Q: What is the target, and where does the binder sit?

A: The target is a HicB-like antitoxin domain-containing protein from unclassified Candidatus Dependentiae, possibly just one domain of it. The site spans strands, loops and a helical surface. A 92-residue minibinder lays helix 1 against the strands and helix 3 mainly against the helical part. All structures and binding effects here are predicted by computation, not measured in a laboratory.

Q: The target sequence is: MESKKKYKSLNYYLSLPWTYTVEQVSDKDKNKIYVVRVNELPGICTDATSLDEAIKLIKEPMKAAFEFYMENGEDIPQPVKEEDFKGNIAYRTTSRRHYLISKEAKEKEQSLSQVIDNLIDSALVHKHRSS

The starting binder is: MKLTDTDLVDIRIKARRAMRKVYKEAKKEGLSFDEFKAKLEKLLKELVKFSLEEFKKEHDDGVDDPEIEKQFYRALNSAKFQYLYRYRKALQ

Computed backbone of the complex, before any changes:
């Protein structure tokens, strides 16, 4: 049986530049609780009554999640930086869409890429991290 | 309706408490990792079901929103991972 996935060590994945969201919330008894969530790992969070404890505890479910991905042969989500994306996009679309953006480009004396950039900016750039 | 971490904190605390009990019993009985994992997965499903039933009682509008179930599952799944790690480490 051939495996197509190669995994690095557990320590490698722990060392990646994960980002965290920390919130202070109240439980039913109105005690202050710190919640730590790993932004790049869906469903990985923990809570504790102190921030130091919550930060220490988050490593445990992270390690278990990495082990789970490895055992199931799944890709491990990795933190990404905007600079890792070079801007090259392969895009295939309908003749109608191609005609419409080409017509727009001609009317505005812009390249096809400029028209697409404008549409993307209009739709997405005002829209930061929306849920 | 969307759940916040505040809405879910008490449920997560209860889940960790329940999972800790299963952990202690499994260590005493000498269960394998796979046997313990199966017990935690069963417990997780029961806790999600219970949480949904309690949620529906408080929100008597008849909405059956699958996103609420997904939010409960995500919130409780991290506690399961935590105890899986602890059990694997305890078997070393």
């Amino acid at each position: 049986m051939e495996s197509k996935k190669k995994y690095k060590s557990l320590n490698y994945y722990l060392s990646l530049p994960w980002t965290y969201t920390v919130e202070q919330v109240s439980d039913k008894d109105k005690n202050k609780i710190y919640v730590v969530r790993v932004n790049e790992l869906p469903g990985i969070c923990t809570d504790a009554t102190s921030l130091d404890e919550a930060i220490k505890l988050i490593k445990e479910p992270m390690k278990a999640a990495f082990e789970f991905y490895m055992e199931n042969g799944e890709d491990i989500p990795q933190p990404v930086k905007e600079e890792d994306f070079k801007g090259n996009i392969a895009y295939r679309t309908t003749s109608r869409r191609h005609y419409l953006i080409s017509k727009e480009a001609k009317e505005k004396e812009q390249s096809l890429s400029q028209v697409i950039d404008n549409l993307i900016d209009s739709a997405l750039v005002h829209k930061h991290r929306s849920s | 309706m969307k759940l916040t971490d505040t809405d879910l904190v008490d449920i997560r605390i209860k889940a960790r408490r329940a999972m800790r009990k299963v952990y202690k019993e499994a260590k005493k009985e000498g269960l394998s990792f796979d046997e313990f994992k199966a017990k935690l997965e069963k417990l997780l499903k029961e806790l999600v079901k219970f949480s949904l039933e309690e949620f529906k009682k408080e929100h008597d509008d008849g909405v059956d929103d699958p996103e609420i179930e997904k939010q409960f599952y995500r919130a409780l799944n991290s506690a399961k991972f935590q105890y899986l790690y602890r059990y694997r480490k305890a078997l070393q």

Each trial begins from the incumbent, the best design so far, and only improvements carry forward. The first changes the binder's K to M at position 14 and S to P at position 78. What happens?

A: K14, in helix 1, sits near the target's like-charged K28. S78, in helix 3, rests on the target's C45 and hydrogen-bonds to its backbone. The pair is predicted to be harmful, so the start remains the incumbent. No reliable binding arrangement emerges. Proline may disrupt helix 3, though the two effects are not separated.

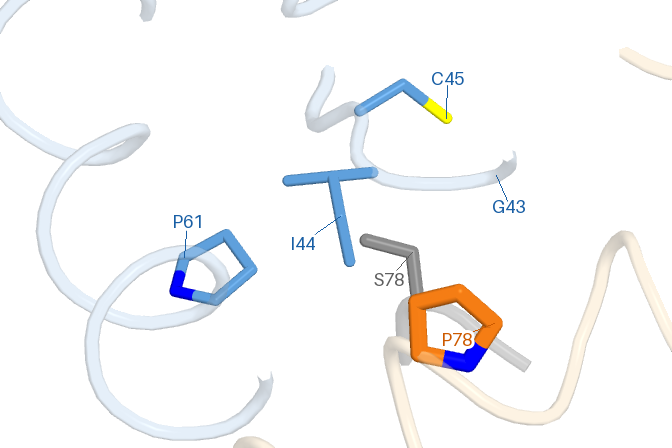
S to P at position 78, with the old side chain gray, the new one orange, and target G43, I44, C45 and P61 blue. Throughout, dashed lines are the polar contacts of just the one model drawn; only those that persist from model to model count as bonds in the text.

Q: What about R to L at position 74 with R to Q at position 88?

A: Both lie in helix 3. R74 grazes the target's G43, while R88 forms salt bridges with its E67 and E71. The change is predicted to be harmless but no improvement, and the incumbent stays. L74 settles against G43, whereas Q88 loses both bridges, so a gain and a loss may cancel.

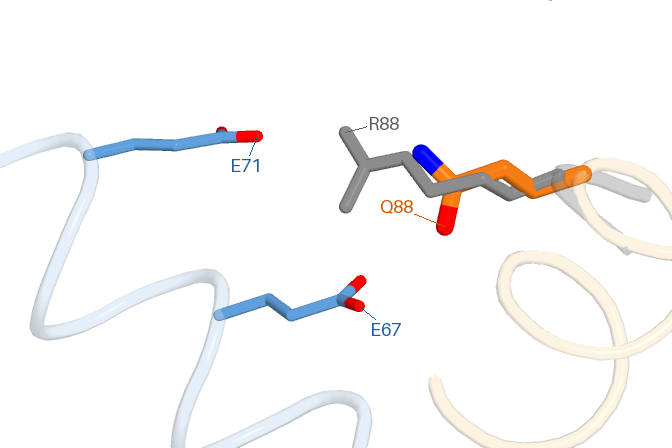
R to Q at position 88, beside target E67 and E71.

Q: And R to L at position 74 with L to I at position 84?

A: R74 faintly contacts the target's G43, and L84, also in helix 3, has no steady partner. This trial is predicted to be very helpful, and both substitutions enter the incumbent. L74 lies against G43, and I84 brushes the target's A64. Leucine plausibly fits the target's loop better than charged arginine does, but neither substitution is tested alone.

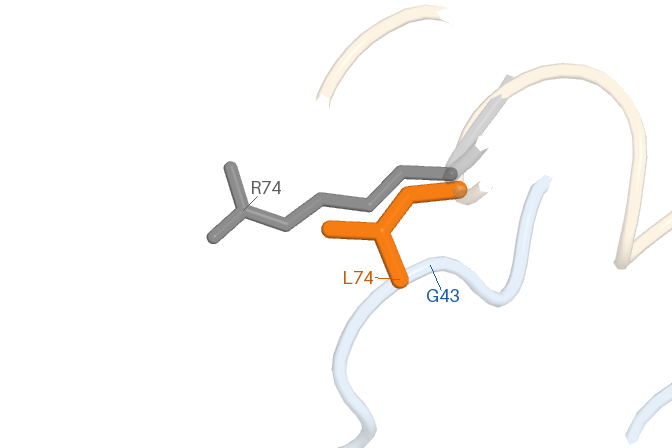
R to L at position 74, beside target G43.

Q: How do D to P at position 5 and E to A at position 69 fare?

A: D5, in helix 1, touches the target's V35 and forms a salt bridge with its R37. E69, in helix 3, makes no lasting contact. The substitutions are predicted to be harmful and are dropped. P5 only skims the target and A69 stays clear, suggesting the lost bridge as the cost.

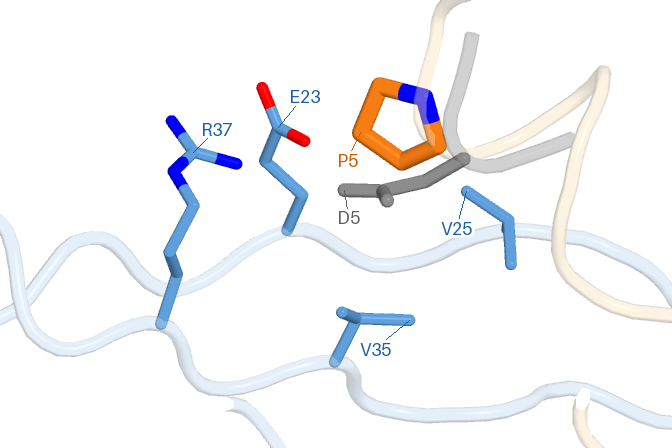
D to P at position 5, with target E23, V25, V35 and R37.

Q: What of L to V at position 74 and R to N at position 88?

A: L74 rests on the target's G43, and R88 pairs with its E67 and E71. The predicted effect is harmful. V74 hardly reaches the target's P42 and G43, and N88 merely grazes E67. Both may be too short, and asparagine also lacks the positive charge.

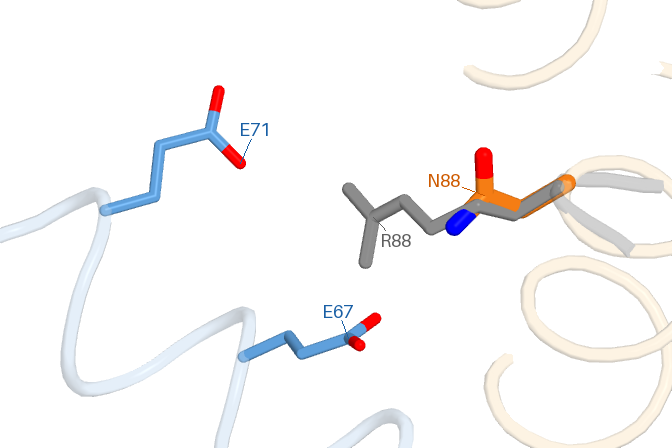
R to N at position 88, beside target E67 and E71.

Q: Suppose the trial is Y to L at position 85 with R to V at position 88?

A: Y85 lies across the target's E60 and K63, one turn from R88 and its salt bridges. This is predicted to be very harmful. The binder cannot be placed reliably. Shortening both side chains probably removes much of its contact with the helical surface.

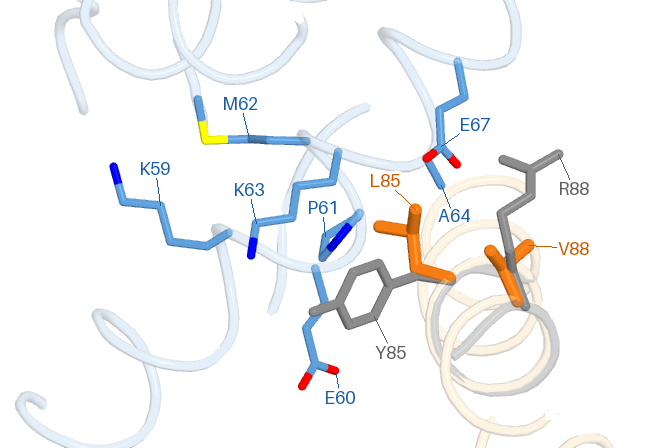
Y to L at position 85 and R to V at position 88, overlaid on the earlier pose, near target E60, K63 and E67.

Q: And S to A at position 78 with R to L at position 88?

A: S78 touches the target's I44 and hydrogen-bonds to its C45, while R88 bridges to its E67 and E71. The combination is predicted to be strongly harmful, leaving no trustworthy pose. Leucine cannot pair with glutamates, but alanine may share the blame.

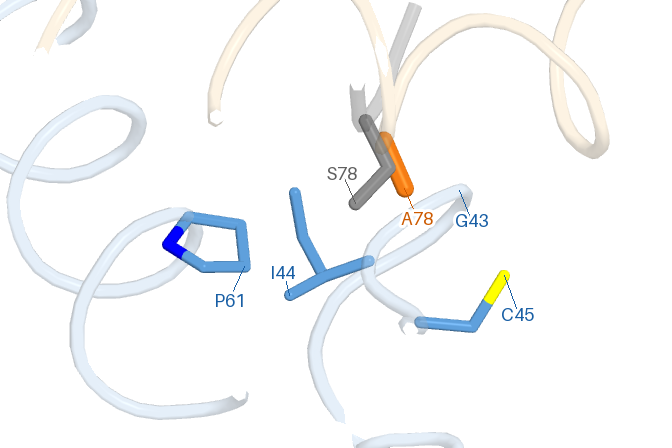
S to A at position 78, with target G43, I44, C45 and P61.

Q: What does N to T at position 77 do?

A: N77, in helix 3, has no consistent partner. The substitution is predicted to be helpful and joins the incumbent. T77 lightly touches the target's G43, binder S78 gains a backbone-to-backbone hydrogen bond with G43, and binder L74 and R12 now press on the target's P42 and D47, respectively. Threonine may seat the helix more snugly against the loop.

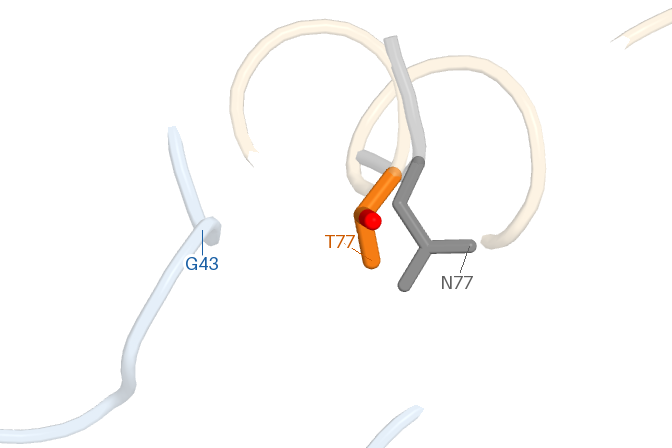
N to T at position 77, beside target G43.

Q: How about R to Q at position 12 and R to Q at position 88?

A: R12, in helix 1, leans on the target's C45 and forms a salt bridge with its D47. R88 pairs with its E67 and E71. The trial is predicted to be very harmful. The glutamines just brush C45 and E67. Losing charge pairs on both helices is the likely cause.

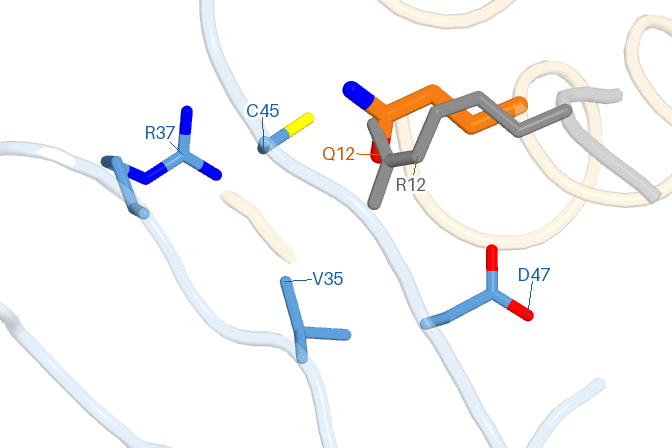
R to Q at position 12, with target V35, R37, C45 and D47.

Q: What follows from D to S at position 5 and V to F at position 9?

A: D5 pairs with the target's R37, and V9, a turn along, nestles among its V25, D27, I33 and D47. A strongly harmful effect is predicted. S5 hydrogen-bonds to the target's E23 and R37, and F9 keeps valine's partners, but binder D10 loses the target's D27 and K28. The bulky ring may displace helix 1, compounding the missing salt bridge.

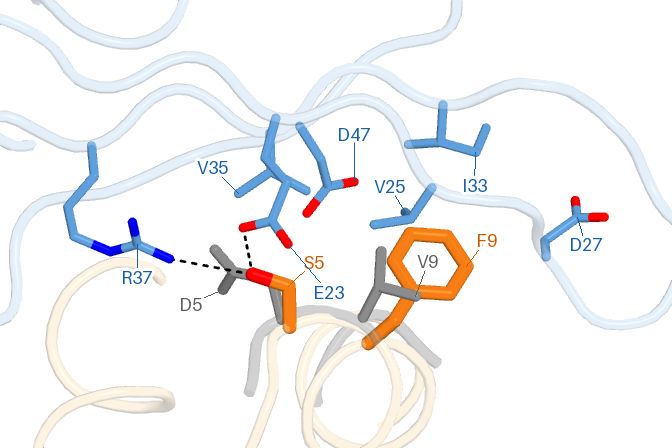
V to F at position 9 and D to S at position 5, near target E23, V25, I33 and R37.

Q: What about S to V at position 78 with F to Q at position 81?

A: S78 hydrogen-bonds to the target's G43 and C45, and F81 fills a nonpolar patch formed by its I44, P61, A64, A65 and F68. This is predicted to be very harmful, and no dependable complex emerges. Polar glutamine probably suits that patch poorly, and branched valine may crowd the target's backbone.

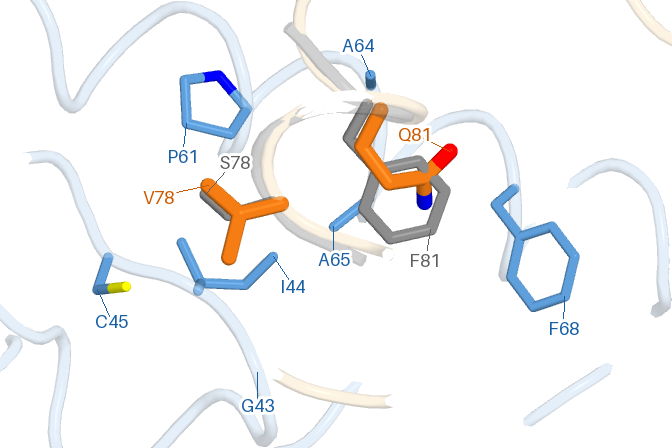
F to Q at position 81 and S to V at position 78, overlaid on the earlier pose, near target I44, C45, P61 and F68.

Q: And E to A at position 58?

A: E58, in helix 2, has no regular target contact. Replacing it is predicted to be harmless, with no gain, so the incumbent stands. A58 has no partner either, which likely explains the neutral result.

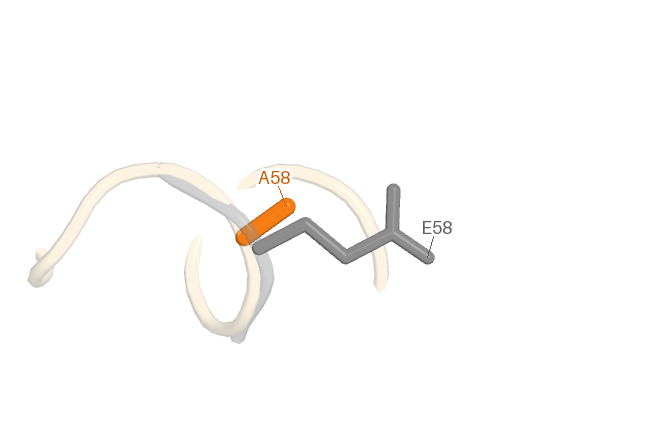
E to A at position 58, with no target residue near enough to draw.

Q: How does D to P at position 5 fare with K to H at position 37?

A: D5 contacts the target's V35 and R37, while binder K37, in helix 2, grazes the target's E71. The pair is predicted to be harmful. P5 rests on the target's V25, and H37 finds no partner. Again, the lost salt bridge is a plausible cause.

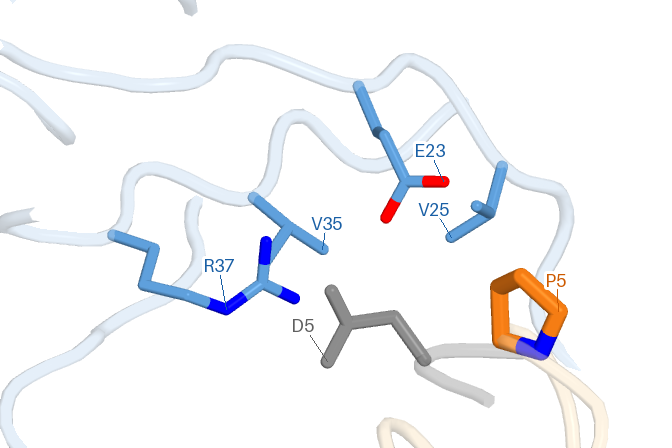
D to P at position 5, with target E23, V25, V35 and R37.

Q: What of I to R at position 13 and Y to H at position 85?

A: I13, in helix 1, skims the target's D27, and Y85 covers its E60 and K63. The predicted result is very harmful. Yet R13 gains salt bridges with the target's D27 and D47, and H85 keeps tyrosine's partners. Helix 1 contacts rearrange, but they do not clearly explain the loss.

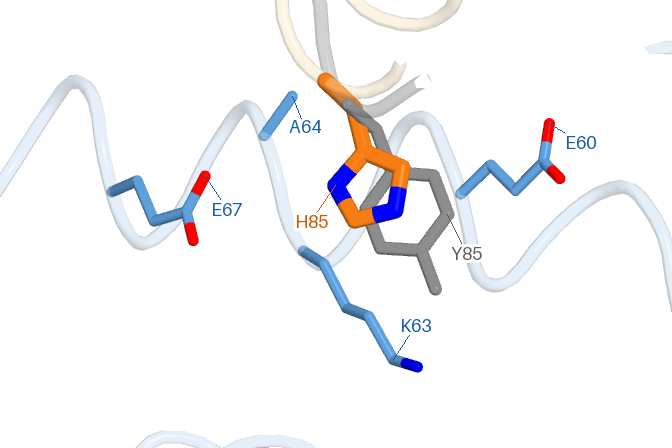
Y to H at position 85, with target E60, K63, A64 and E67.

Q: And Q to L at position 82 with R to M at position 86?

A: In helix 3, Q82 brushes the target's L57, E60 and P61, and R86 forms a salt bridge with E60. This is predicted to be strongly harmful. L82 makes only faint contacts, and M86 no steady ones. Nonpolar side chains probably leave E60's charge unmatched.

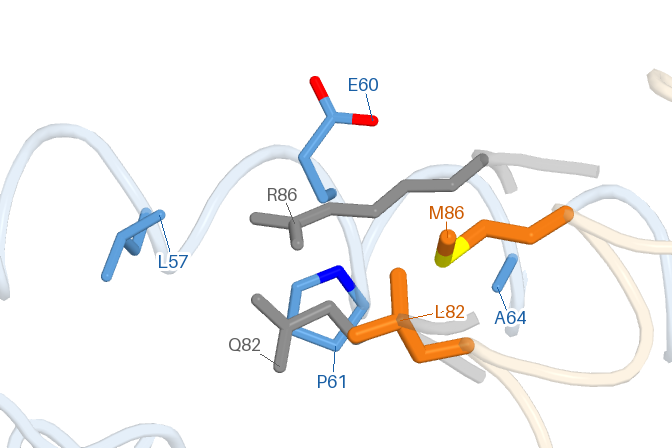
Q to L at position 82 and R to M at position 86, with target L57, E60, P61 and A64.

Q: What happens with K to E at position 14 and S to G at position 78?

A: K14 now has no steady partner, while S78 contacts the target's G43, I44 and C45. The pair is predicted to be helpful and enters the incumbent. E14 grazes the target's K28. G78 keeps only the backbone hydrogen bond to G43, and binder T77 settles onto G43. Glycine may allow a closer approach, and glutamate complements lysine, but their shares are unknown.

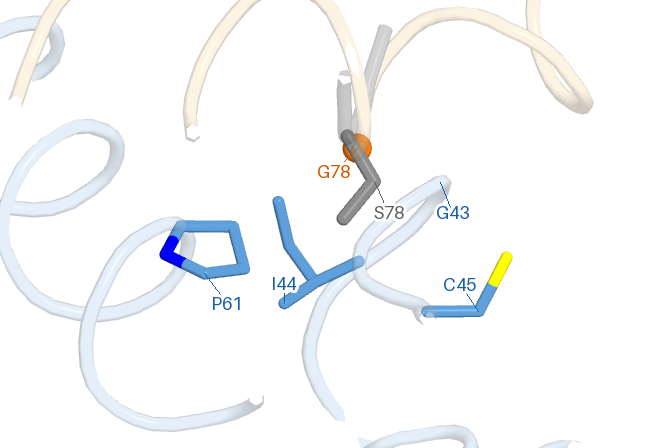
S to G at position 78, with target G43, I44, C45 and P61.

Q: How about E to V at position 14 and A to L at position 75?

A: E14 lightly touches the target's K28, and A75, in helix 3, its C45. The change is predicted to be very harmful, with no credible pose. Leucine may be too large here, while valine gives up the complementary charge.

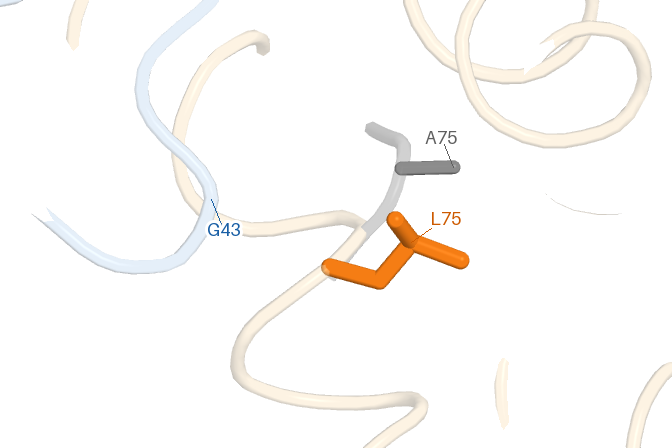
A to L at position 75, beside target G43.

Q: And E to F at position 41 with G to D at position 62?

A: Neither E41, in helix 2, nor G62, in a loop, steadily contacts the target. The trial is predicted to be harmless but no better, so the incumbent stays. The new residues also lack partners, probably explaining why little changes.

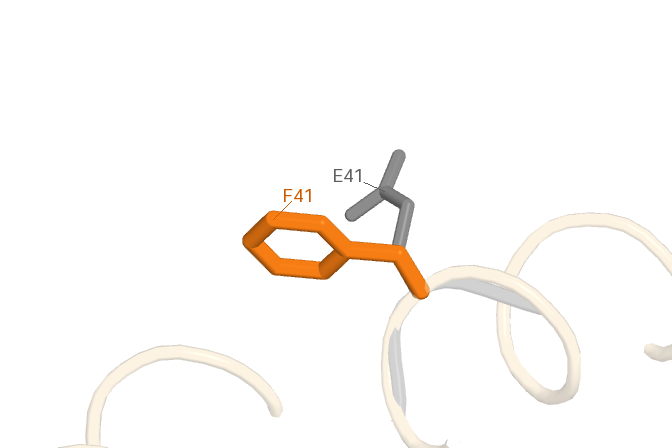
E to F at position 41, with no target residue near enough to draw.

Q: Which design is best overall?

A: The one carrying E14, L74, T77, G78 and I84, predicted to be far better than the start, with a confidently modelled interface. Its sequence is: MKLTDTDLVDIRIEARRAMRKVYKEAKKEGLSFDEFKAKLEKLLKELVKFSLEEFKKEHDDGVDDPEIEKQFYLALTGAKFQYIYRYRKALQ

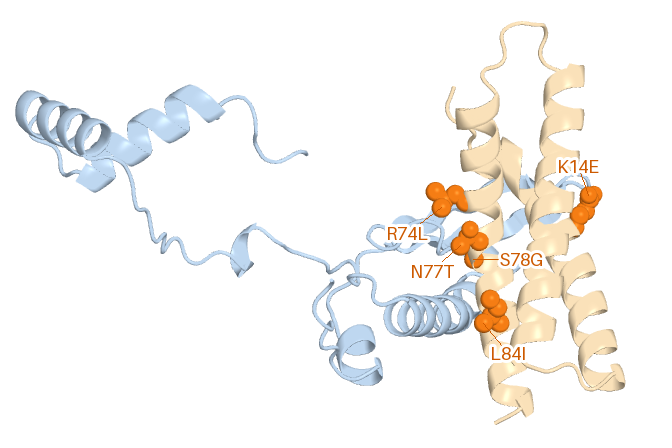
The final complex, with the target pale blue, the binder pale orange and the changed side chains as orange spheres.

Q: What does this target want from a binder?

A: Most substitutions come in pairs, so its preferences remain inferences. On helix 1, the predictions favor acidic D5 against the target's R37, compact V9 against its V25 and I33, and basic R12 and R16 against its D47. On helix 3, they favor L74, T77 and tiny G78 at the target's P42 and G43 loop, aromatic F81 in the nonpolar patch, and Y85 across its E60 and K63, with R86 and R88 matching its E60, E67 and E71. They disfavor removing those salt bridges, proline at positions 5 or 78, and added bulk at 9, 75 or 78.